The target is an Hpt domain-containing protein from Hoeflea.

Target sequence: MANQMMNASKLEELPAEARERIETLRLLFIERSRGHLEQIQELLALRKLPGERGAADADLMTLAHSLVGTAGIFGFQALGEAAFRFENTVREEGYSEAEFASAMADLLDQIKAME

Starting binder: SMSPAEVKELKAKLHKQILEVSVIAEDLYHAIAAETDNEKEEELDKELDAAHDKLRKLIQAYLAA

The two are predicted to dock like this:
């Protein structure tokens, strides 16, 4: 399974120290993103309660947004795409629960697939 | 589209931003390990997100050059 790290062609021109720091940041990004799984599950449970869906989905969108901005940097293109799709789904007026569930399932799969 | 001088400046900005993200990330993990203050952790988390966003934009500009 090819897991694209950083685009090496132009990024190899950076000093070695910078390349080493990027790898460290990649490992921290993986750890932080996996740490979000528990928070996501808590928000998914919360959104089932009366009156809580709007705030819970806004919080989920914020979590997804942080992944969109960062995942591509570290070679997790599919994760970034799943996070972007989820964010756009929740942002659209009148999104259905089926649309939410499909986008959320894809996002969770990508977070769990990080290695 | 970008001159060699502009590319050099962009590389310098990229390197600086990589270091800034590293510092914020280290501060966040120190705060988590110390279990000191949820408000501080939330502040660092927001700072990290903003710094990552700037880093992403610089990387995208550099790769497009």
């Amino acid at each position: 399974m090819a897991n694209q790290m950083m685009n090496a062609s132009k990024l190899e021109e950076l000093p070695a120290e910078a390349r080493e720091r990027i790898e460290t940041l990649r490992l921290l990004f993986i750890e932080r993103s996996r740490g979000h799984l528990e928070q996501i599950q808590e928000l998914l449970a919360l959104r089932k309660l009366p009156g809580e869906r709007g705030a819970a989905d806004a919080d989920l969108m914020t979590l997804a947004h942080s992944l969109v901005g960062t995942a591509g940097i570290f070679g997790f293109q599919a994760l970034g795409e799943a996070a972007f799709r989820f964010e756009n789904t929740v942002r659209e007026e009148g999104y259905s629960e089926a649309e939410f569930a499909s986008a959320m399932a894809d996002l969770l799969d990508q977070i769990k697939a990080m290695e | 589209s970008m001159s060699p001088a502009e590319v050099k400046e962009l590389k310098a900005k990229l390197h600086k931003q990589i270091l800034e993200v590293s510092v914020i990330a280290e501060d966040l993990y120190h705060a988590i390990a110390a279990e000191t203050d949820n408000e501080k952790e939330e502040e660092l988390d927001k700072e990290l997100d903003a710094a990552h966003d700037k880093l992403r934009k610089l990387i995208q500009a550099y790769l497009a050059a």

All structures and binding effects here are model predictions, and experiments might show something different.

## Position 14

What does L14A do to the starting binder, whose first-helix Leu14 has no known partner because the model cannot place the design reliably? The mutation is predicted to impair binding. The pose stays uncertain, so contacts offer no explanation.

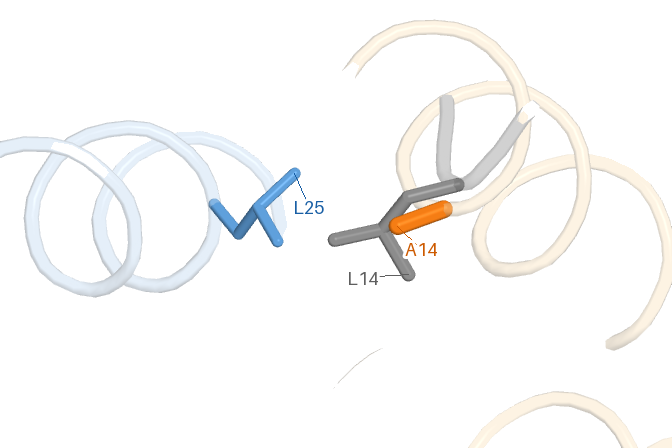
L14A near target Leu25, with the old binder overlaid on the new pose; in close-ups, old side chains are gray, new ones orange and target residues blue. Here and below, any dashes link polar atoms that lie close in one sampled model; the discussion ignores those that don't recur across predictions.

## Positions 19, 22 and 49

What about larger side chains, L19W/S22L/D49Y, at three binder positions with no established contacts? This design is also predicted to be deleterious. It finds no dependable pose, and the starting binder remains the reference.

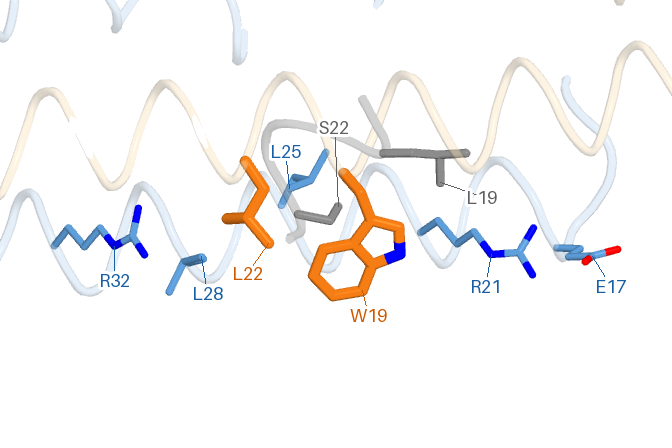
S22L and L19W with target Glu17, Arg21 and Leu25.

## Position 29

How does Y29K fare, replacing a first-helix tyrosine that has no defined partner? It is predicted to improve binding greatly and becomes the reference. A pose emerges with Lys29 against target Leu28 and Arg32, perhaps because its flexible hydrocarbon stem fits along them.

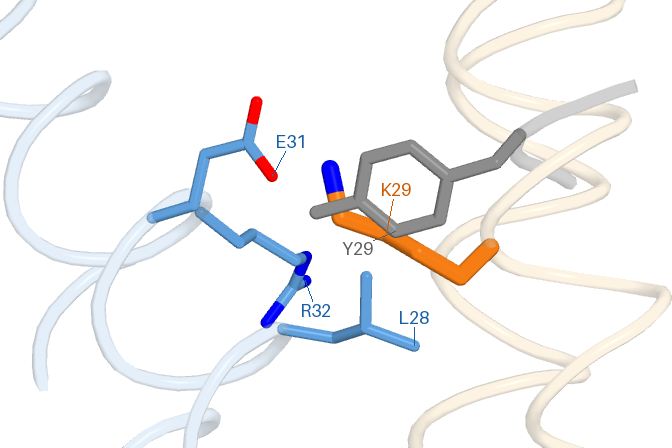
Y29K with target Leu28, Glu31 and Arg32.

## Positions 29, 45 and 47

What follows from K29Y/D45S/E47K? Binder Lys29 lies against target Leu28 and Arg32; on the second helix, Asp45 forms a salt bridge with that arginine and Glu47 has no steady partner.

The combination is predicted to be very harmful. The binder shifts: Tyr29 touches target Leu28 and hydrogen-bonds to its backbone, Ser45 hydrogen-bonds to Arg32, and first-helix contacts with target Pro15, Glu17 and Ala18 disappear. The shift may be the cost, but no single mutation can be blamed.

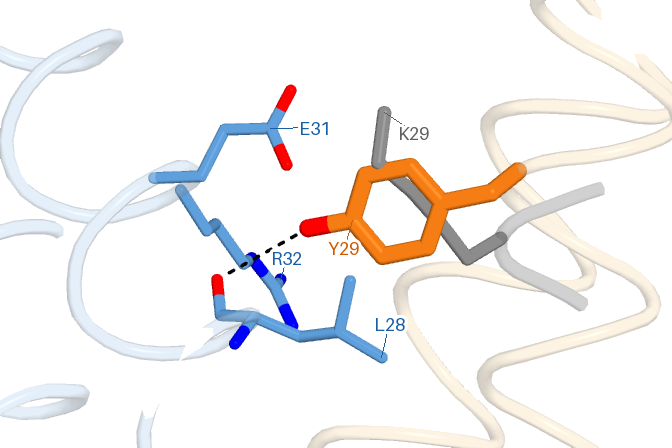
K29Y with target Leu28 and Arg32, the old binder overlaid on the new pose.

## Positions 19, 26 and 62

Where does L19V/E26M/Y62I lead? Binder Leu19 touches target Glu17 and Ala18, Glu26 pairs with target Arg21, and Tyr62 covers target Leu14 and Pro15.

Binding is predicted to be severely impaired. No reliable pose remains, plausibly because a charge pair and two packing side chains change at once.

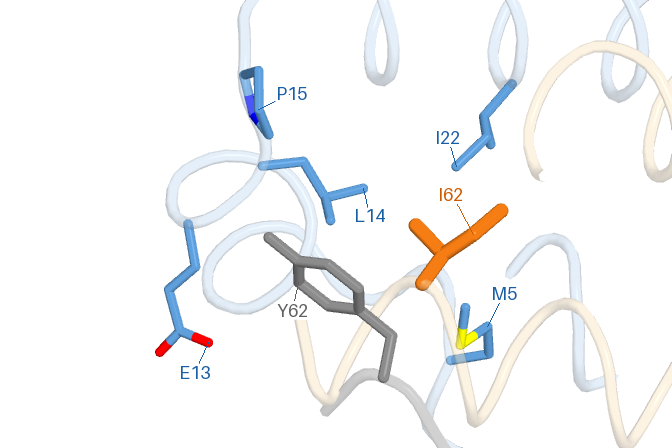
Y62I with target Leu14 and Pro15.

## Positions 29, 39 and 45

And K29Y/E39V/D45T? Again binder Lys29 starts against target Leu28 and Arg32, with Asp45 salt-bridged to the latter; Glu39 has no lasting contact.

This design is predicted to be highly beneficial and becomes the reference. Tyr29 now spans target Leu25, Leu28, Phe29 and Arg32, a largely nonpolar patch that suits a ring. Binder Thr45 hydrogen-bonds to Arg32 and Ile32 packs against it, while Val39 makes no steady contact. The starting binder also has Tyr29, so the ring's value seems to depend on the changes at 39 or 45.

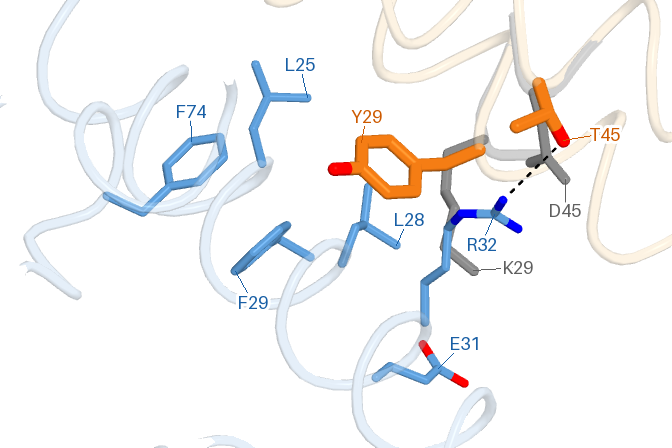
K29Y and D45T with target Leu25, Leu28, Phe29 and Arg32.

## Positions 26, 56 and 63

What is the effect of E26L/R56N/L63Q? Binder Glu26 pairs with target Arg21, Arg56 reaches target Met5, Ile73 and the Gly69 backbone, and Leu63 sits against target Met5, Lys10 and Leu14.

The set is predicted to be harmful. Leu26 only grazes the target, Asn56 keeps just Ile73, and Gln63 trades its packing for a hydrogen bond to the Lys10 backbone. The lost salt bridge and nonpolar packing may both contribute.

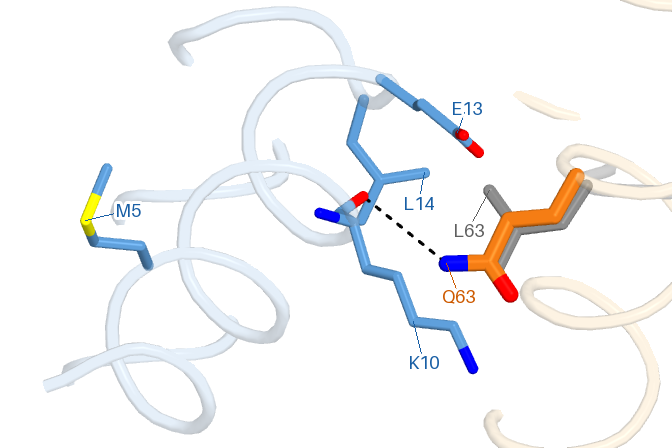
L63Q with target Met5, Lys10 and Leu14.

## Positions 32, 55 and 63

How does the binder respond to I32V/L55R/L63Q? Its Ile32 rests on target Arg32, Leu55 brushes target Leu25 and Ile73, and Leu63 meets target Met5, Lys10 and Leu14.

The mutations are predicted to impair binding sharply. The pose becomes uncertain, possibly because a charge and a polar amide now face nonpolar surface.

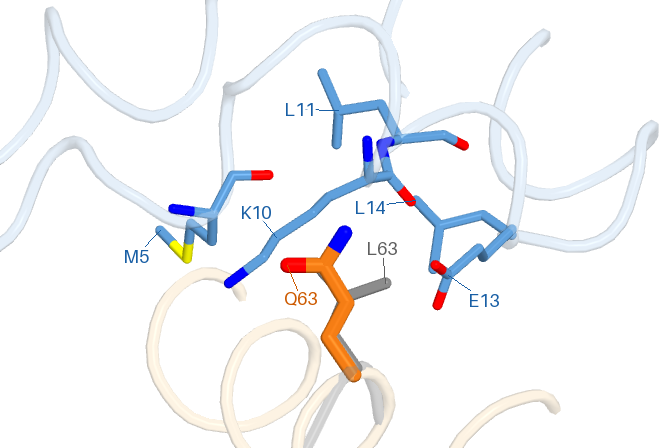
L63Q with target Met5, Lys10 and Leu14, the variant overlaid on the earlier pose.

## Position 59

What does a ring do in I59F, where binder Ile59 contacts target Met5, Leu14 and Ile22? The mutation is predicted to be neutral, so the reference stands. Phe59 keeps Ile22 and reaches target Met6 and Ile73, while binder Leu63 loses target Leu14. One set of nonpolar contacts apparently substitutes for another.

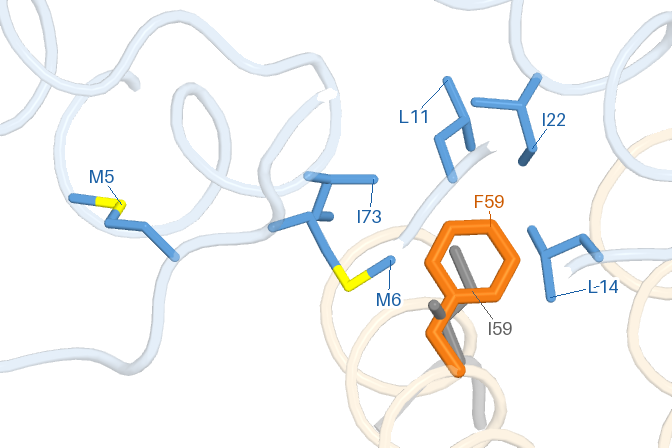
I59F with target Met5, Met6, Leu14, Ile22 and Ile73.

## Position 62

And removing a ring with Y62M, where binder Tyr62 lies over target Leu14 and Pro15? This single mutation is predicted to be strongly deleterious. The model no longer settles on a pose, as with the earlier design containing Ile62. Aromatic rings stack well on proline, and these aliphatic side chains probably cannot supply that flat surface.

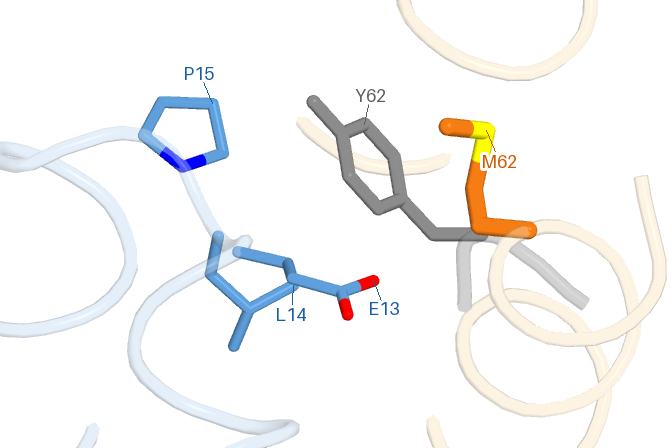
Y62M with target Leu14 and Pro15, the variant overlaid on the earlier pose.

## Position 56

What happens with R56G, given that binder Arg56 packs against target Met5 and Ile73 and hydrogen-bonds to the Gly69 backbone? The change is predicted to be harmless, though no gain, and is not kept. Gly56 hardly reaches Ile73, so the arginine's contacts seem to add little. This suggests that the other mutations account for the E26L/R56N/L63Q result.

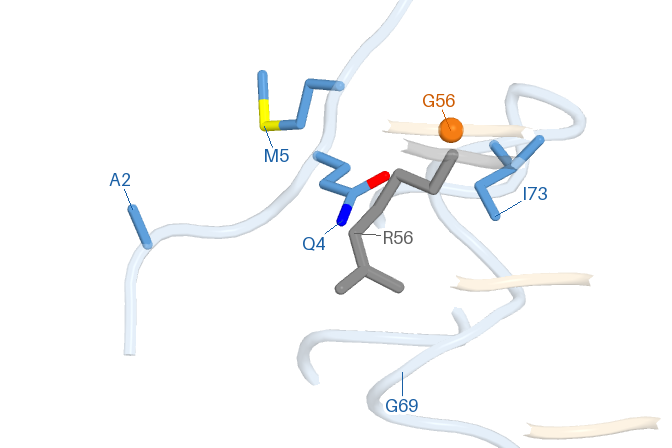
R56G with target Met5, Gly69 and Ile73.

## Position 22

What of S22D, which puts a negative charge where binder Ser22 touches target Arg21? A large loss of binding is predicted, and the pose is no longer dependable. An opposite charge nearby guarantees no salt bridge: the spot may be too tight or too sheltered from water for a carboxylate.

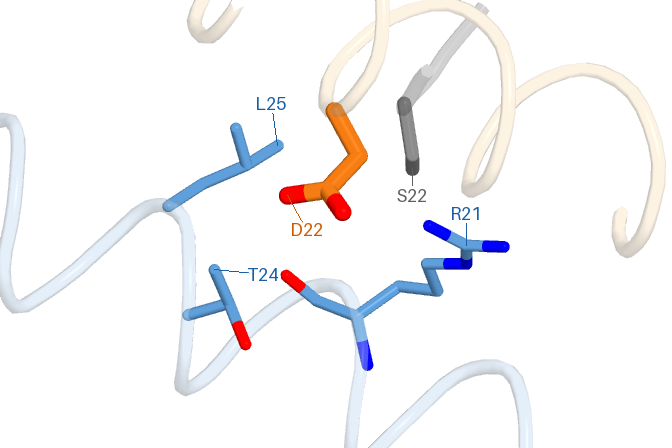
S22D with target Arg21, Thr24 and Leu25, the variant overlaid on the earlier pose.

## Positions 23, 26 and 60

How does V23I/E26D/Q60E compare? Binder Val23 skims target Arg21, Glu26 forms the salt bridge with it, and Gln60 touches target Met5.

The design is predicted to be neutral and is set aside. Asp26 loses the bridge and Glu60 leaves Met5, but Ile23 packs against Arg21 and binder His30 gains target Leu28. New packing may offset the losses, or the retained negative charge may still help.

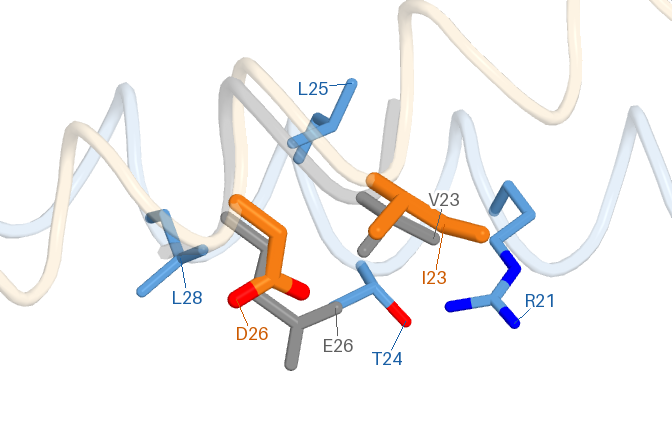
E26D and V23I with target Arg21, Thr24, Leu25 and Leu28.

## Position 19

Does branching matter in L19I, where binder Leu19 lies against target Glu17 and Ala18? The swap is predicted to leave binding about the same, and the reference is unchanged. Ile19 keeps both partners, suggesting either shape fits; a new hydrogen bond from binder His15 to Glu17 brings no evident benefit.

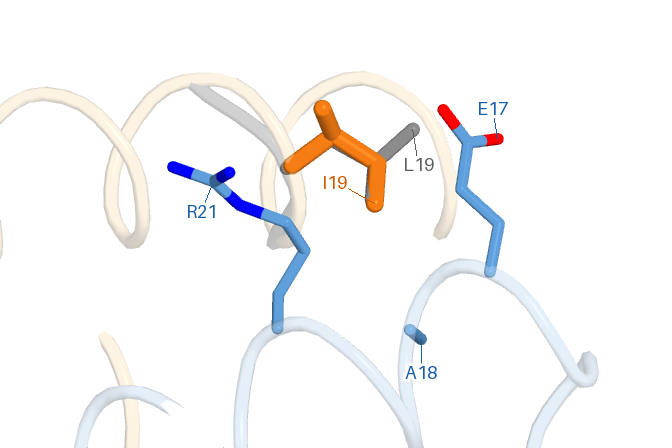
L19I with target Glu17, Ala18 and Arg21.

## Positions 15, 36 and 45

What comes of H15F/T36E/T45D? Binder His15 touches target Pro15, Thr36 in the loop has no steady partner, and Thr45 hydrogen-bonds to target Arg32.

Together they are predicted to be very harmful, leaving no reliable pose. Tyr29 and Asp45 also coexist in the poorly placed starting binder, so that pairing is suspect, though the other mutations could be responsible.

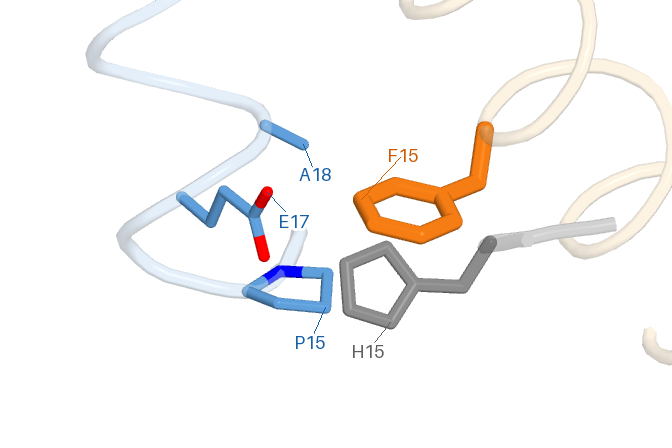
H15F with target Pro15, Glu17 and Ala18.

## Positions 26, 29 and 60

What does E26L/Y29R/Q60L do? Binder Glu26 holds target Arg21, Tyr29 covers the patch from target Leu25 to Arg32, and Gln60 meets target Met5.

It is predicted to impair binding heavily. Arg29 gains a salt bridge with target Glu31 but loses Leu25 and Phe29, and Leu26 gives up the Arg21 bridge. Those losses apparently outweigh the new charge pair and Leu60's added contact with target Met6.

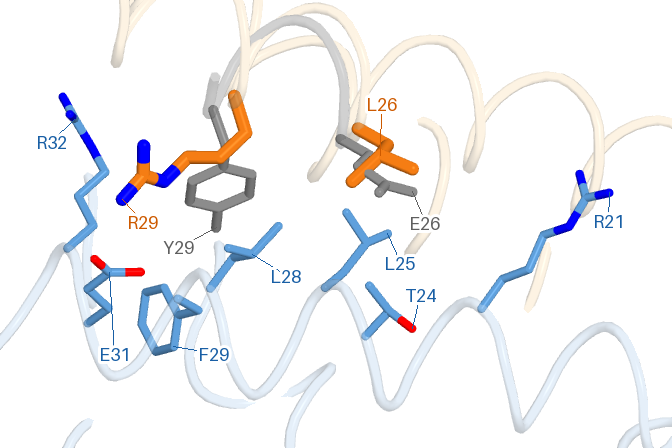
Y29R and E26L with target Arg21, Leu25, Phe29 and Glu31.

## Positions 29, 39 and 45 revisited

What about Y29Q/V39E/T45S, which alters the binder's ring on the target Leu28 patch, its noncontacting Val39 and its hydrogen bond donor or acceptor beside target Arg32?

The design is predicted to be neutral and is not adopted. Gln29 touches only Leu28, Ser45 keeps the hydrogen bond, and binder Leu48 gains Arg32. Neither Tyr29 nor Val39 appears essential, which hints that an uncharged hydroxyl at 45 matters.

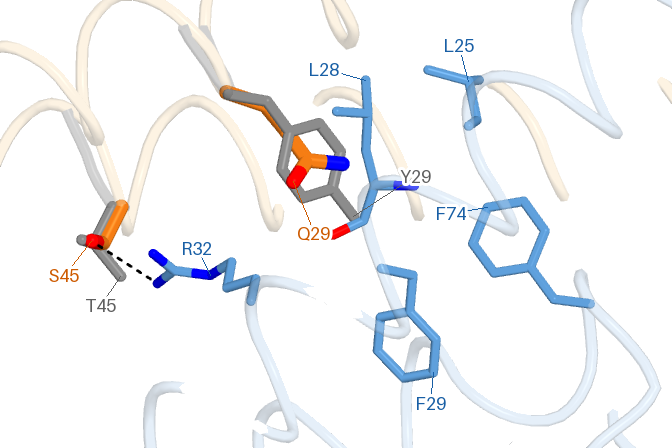
Y29Q and T45S with target Leu25, Leu28, Phe29 and Arg32.

## Positions 26, 29 and 63

How does E26H/Y29M/L63I fare? Binder Glu26 pairs with target Arg21, Tyr29 spans the target Leu28 patch, and Leu63 contacts target Met5, Lys10 and Leu14.

These mutations are predicted to be deleterious. His26 makes no salt bridge, Met29 keeps only Leu28 and Arg32, and Ile63 touches just Lys10 and Glu13. Since glutamine can be tolerated at 29, positions 26 and 63 are the likelier causes.

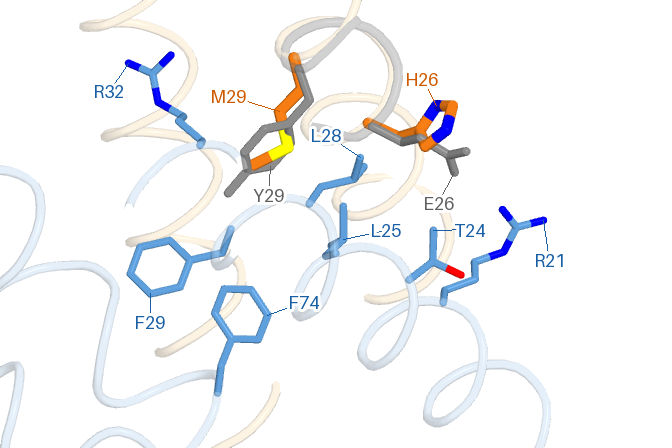
Y29M and E26H with target Arg21, Leu25, Leu28 and Phe29.

## What the target wants

The best design comes from K29Y/E39V/D45T. It differs from the start only by E39V/D45T, yet has a confident pose and far better predicted binding.

Final binder: SMSPAEVKELKAKLHKQILEVSVIAEDLYHAIAAETDNVKEEELTKELDAAHDKLRKLIQAYLAA

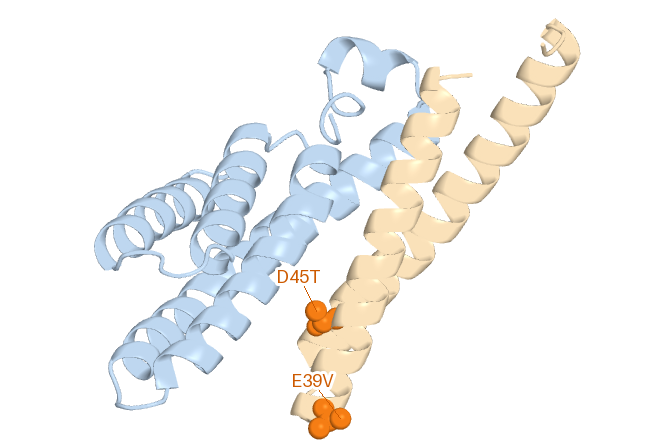
The final complex, with the target pale blue, the binder pale orange and side chains that differ from the start as orange spheres.

The predictions favor an aromatic ring at binder position 62, over target Leu14 and Pro15, and a small uncharged serine at 22, beside target Arg21. Single mutations support both. Combined mutations suggest an acidic residue at 26 near Arg21, leucine at 63 against target Met5 and Leu14, and a hydroxyl at 45 facing target Arg32. Tyrosine at 29 covers the target Leu28 patch well, but its value depends on the rest of the binder.

Position 19 accepts leucine or isoleucine, 59 accepts isoleucine or phenylalanine, and 56 can lose its side chain. The predictions argue against aspartate at 22 and losing the ring at 62, and, less firmly, against uncharged residues at 26, glutamine at 63 and pairing Asp45 with Tyr29.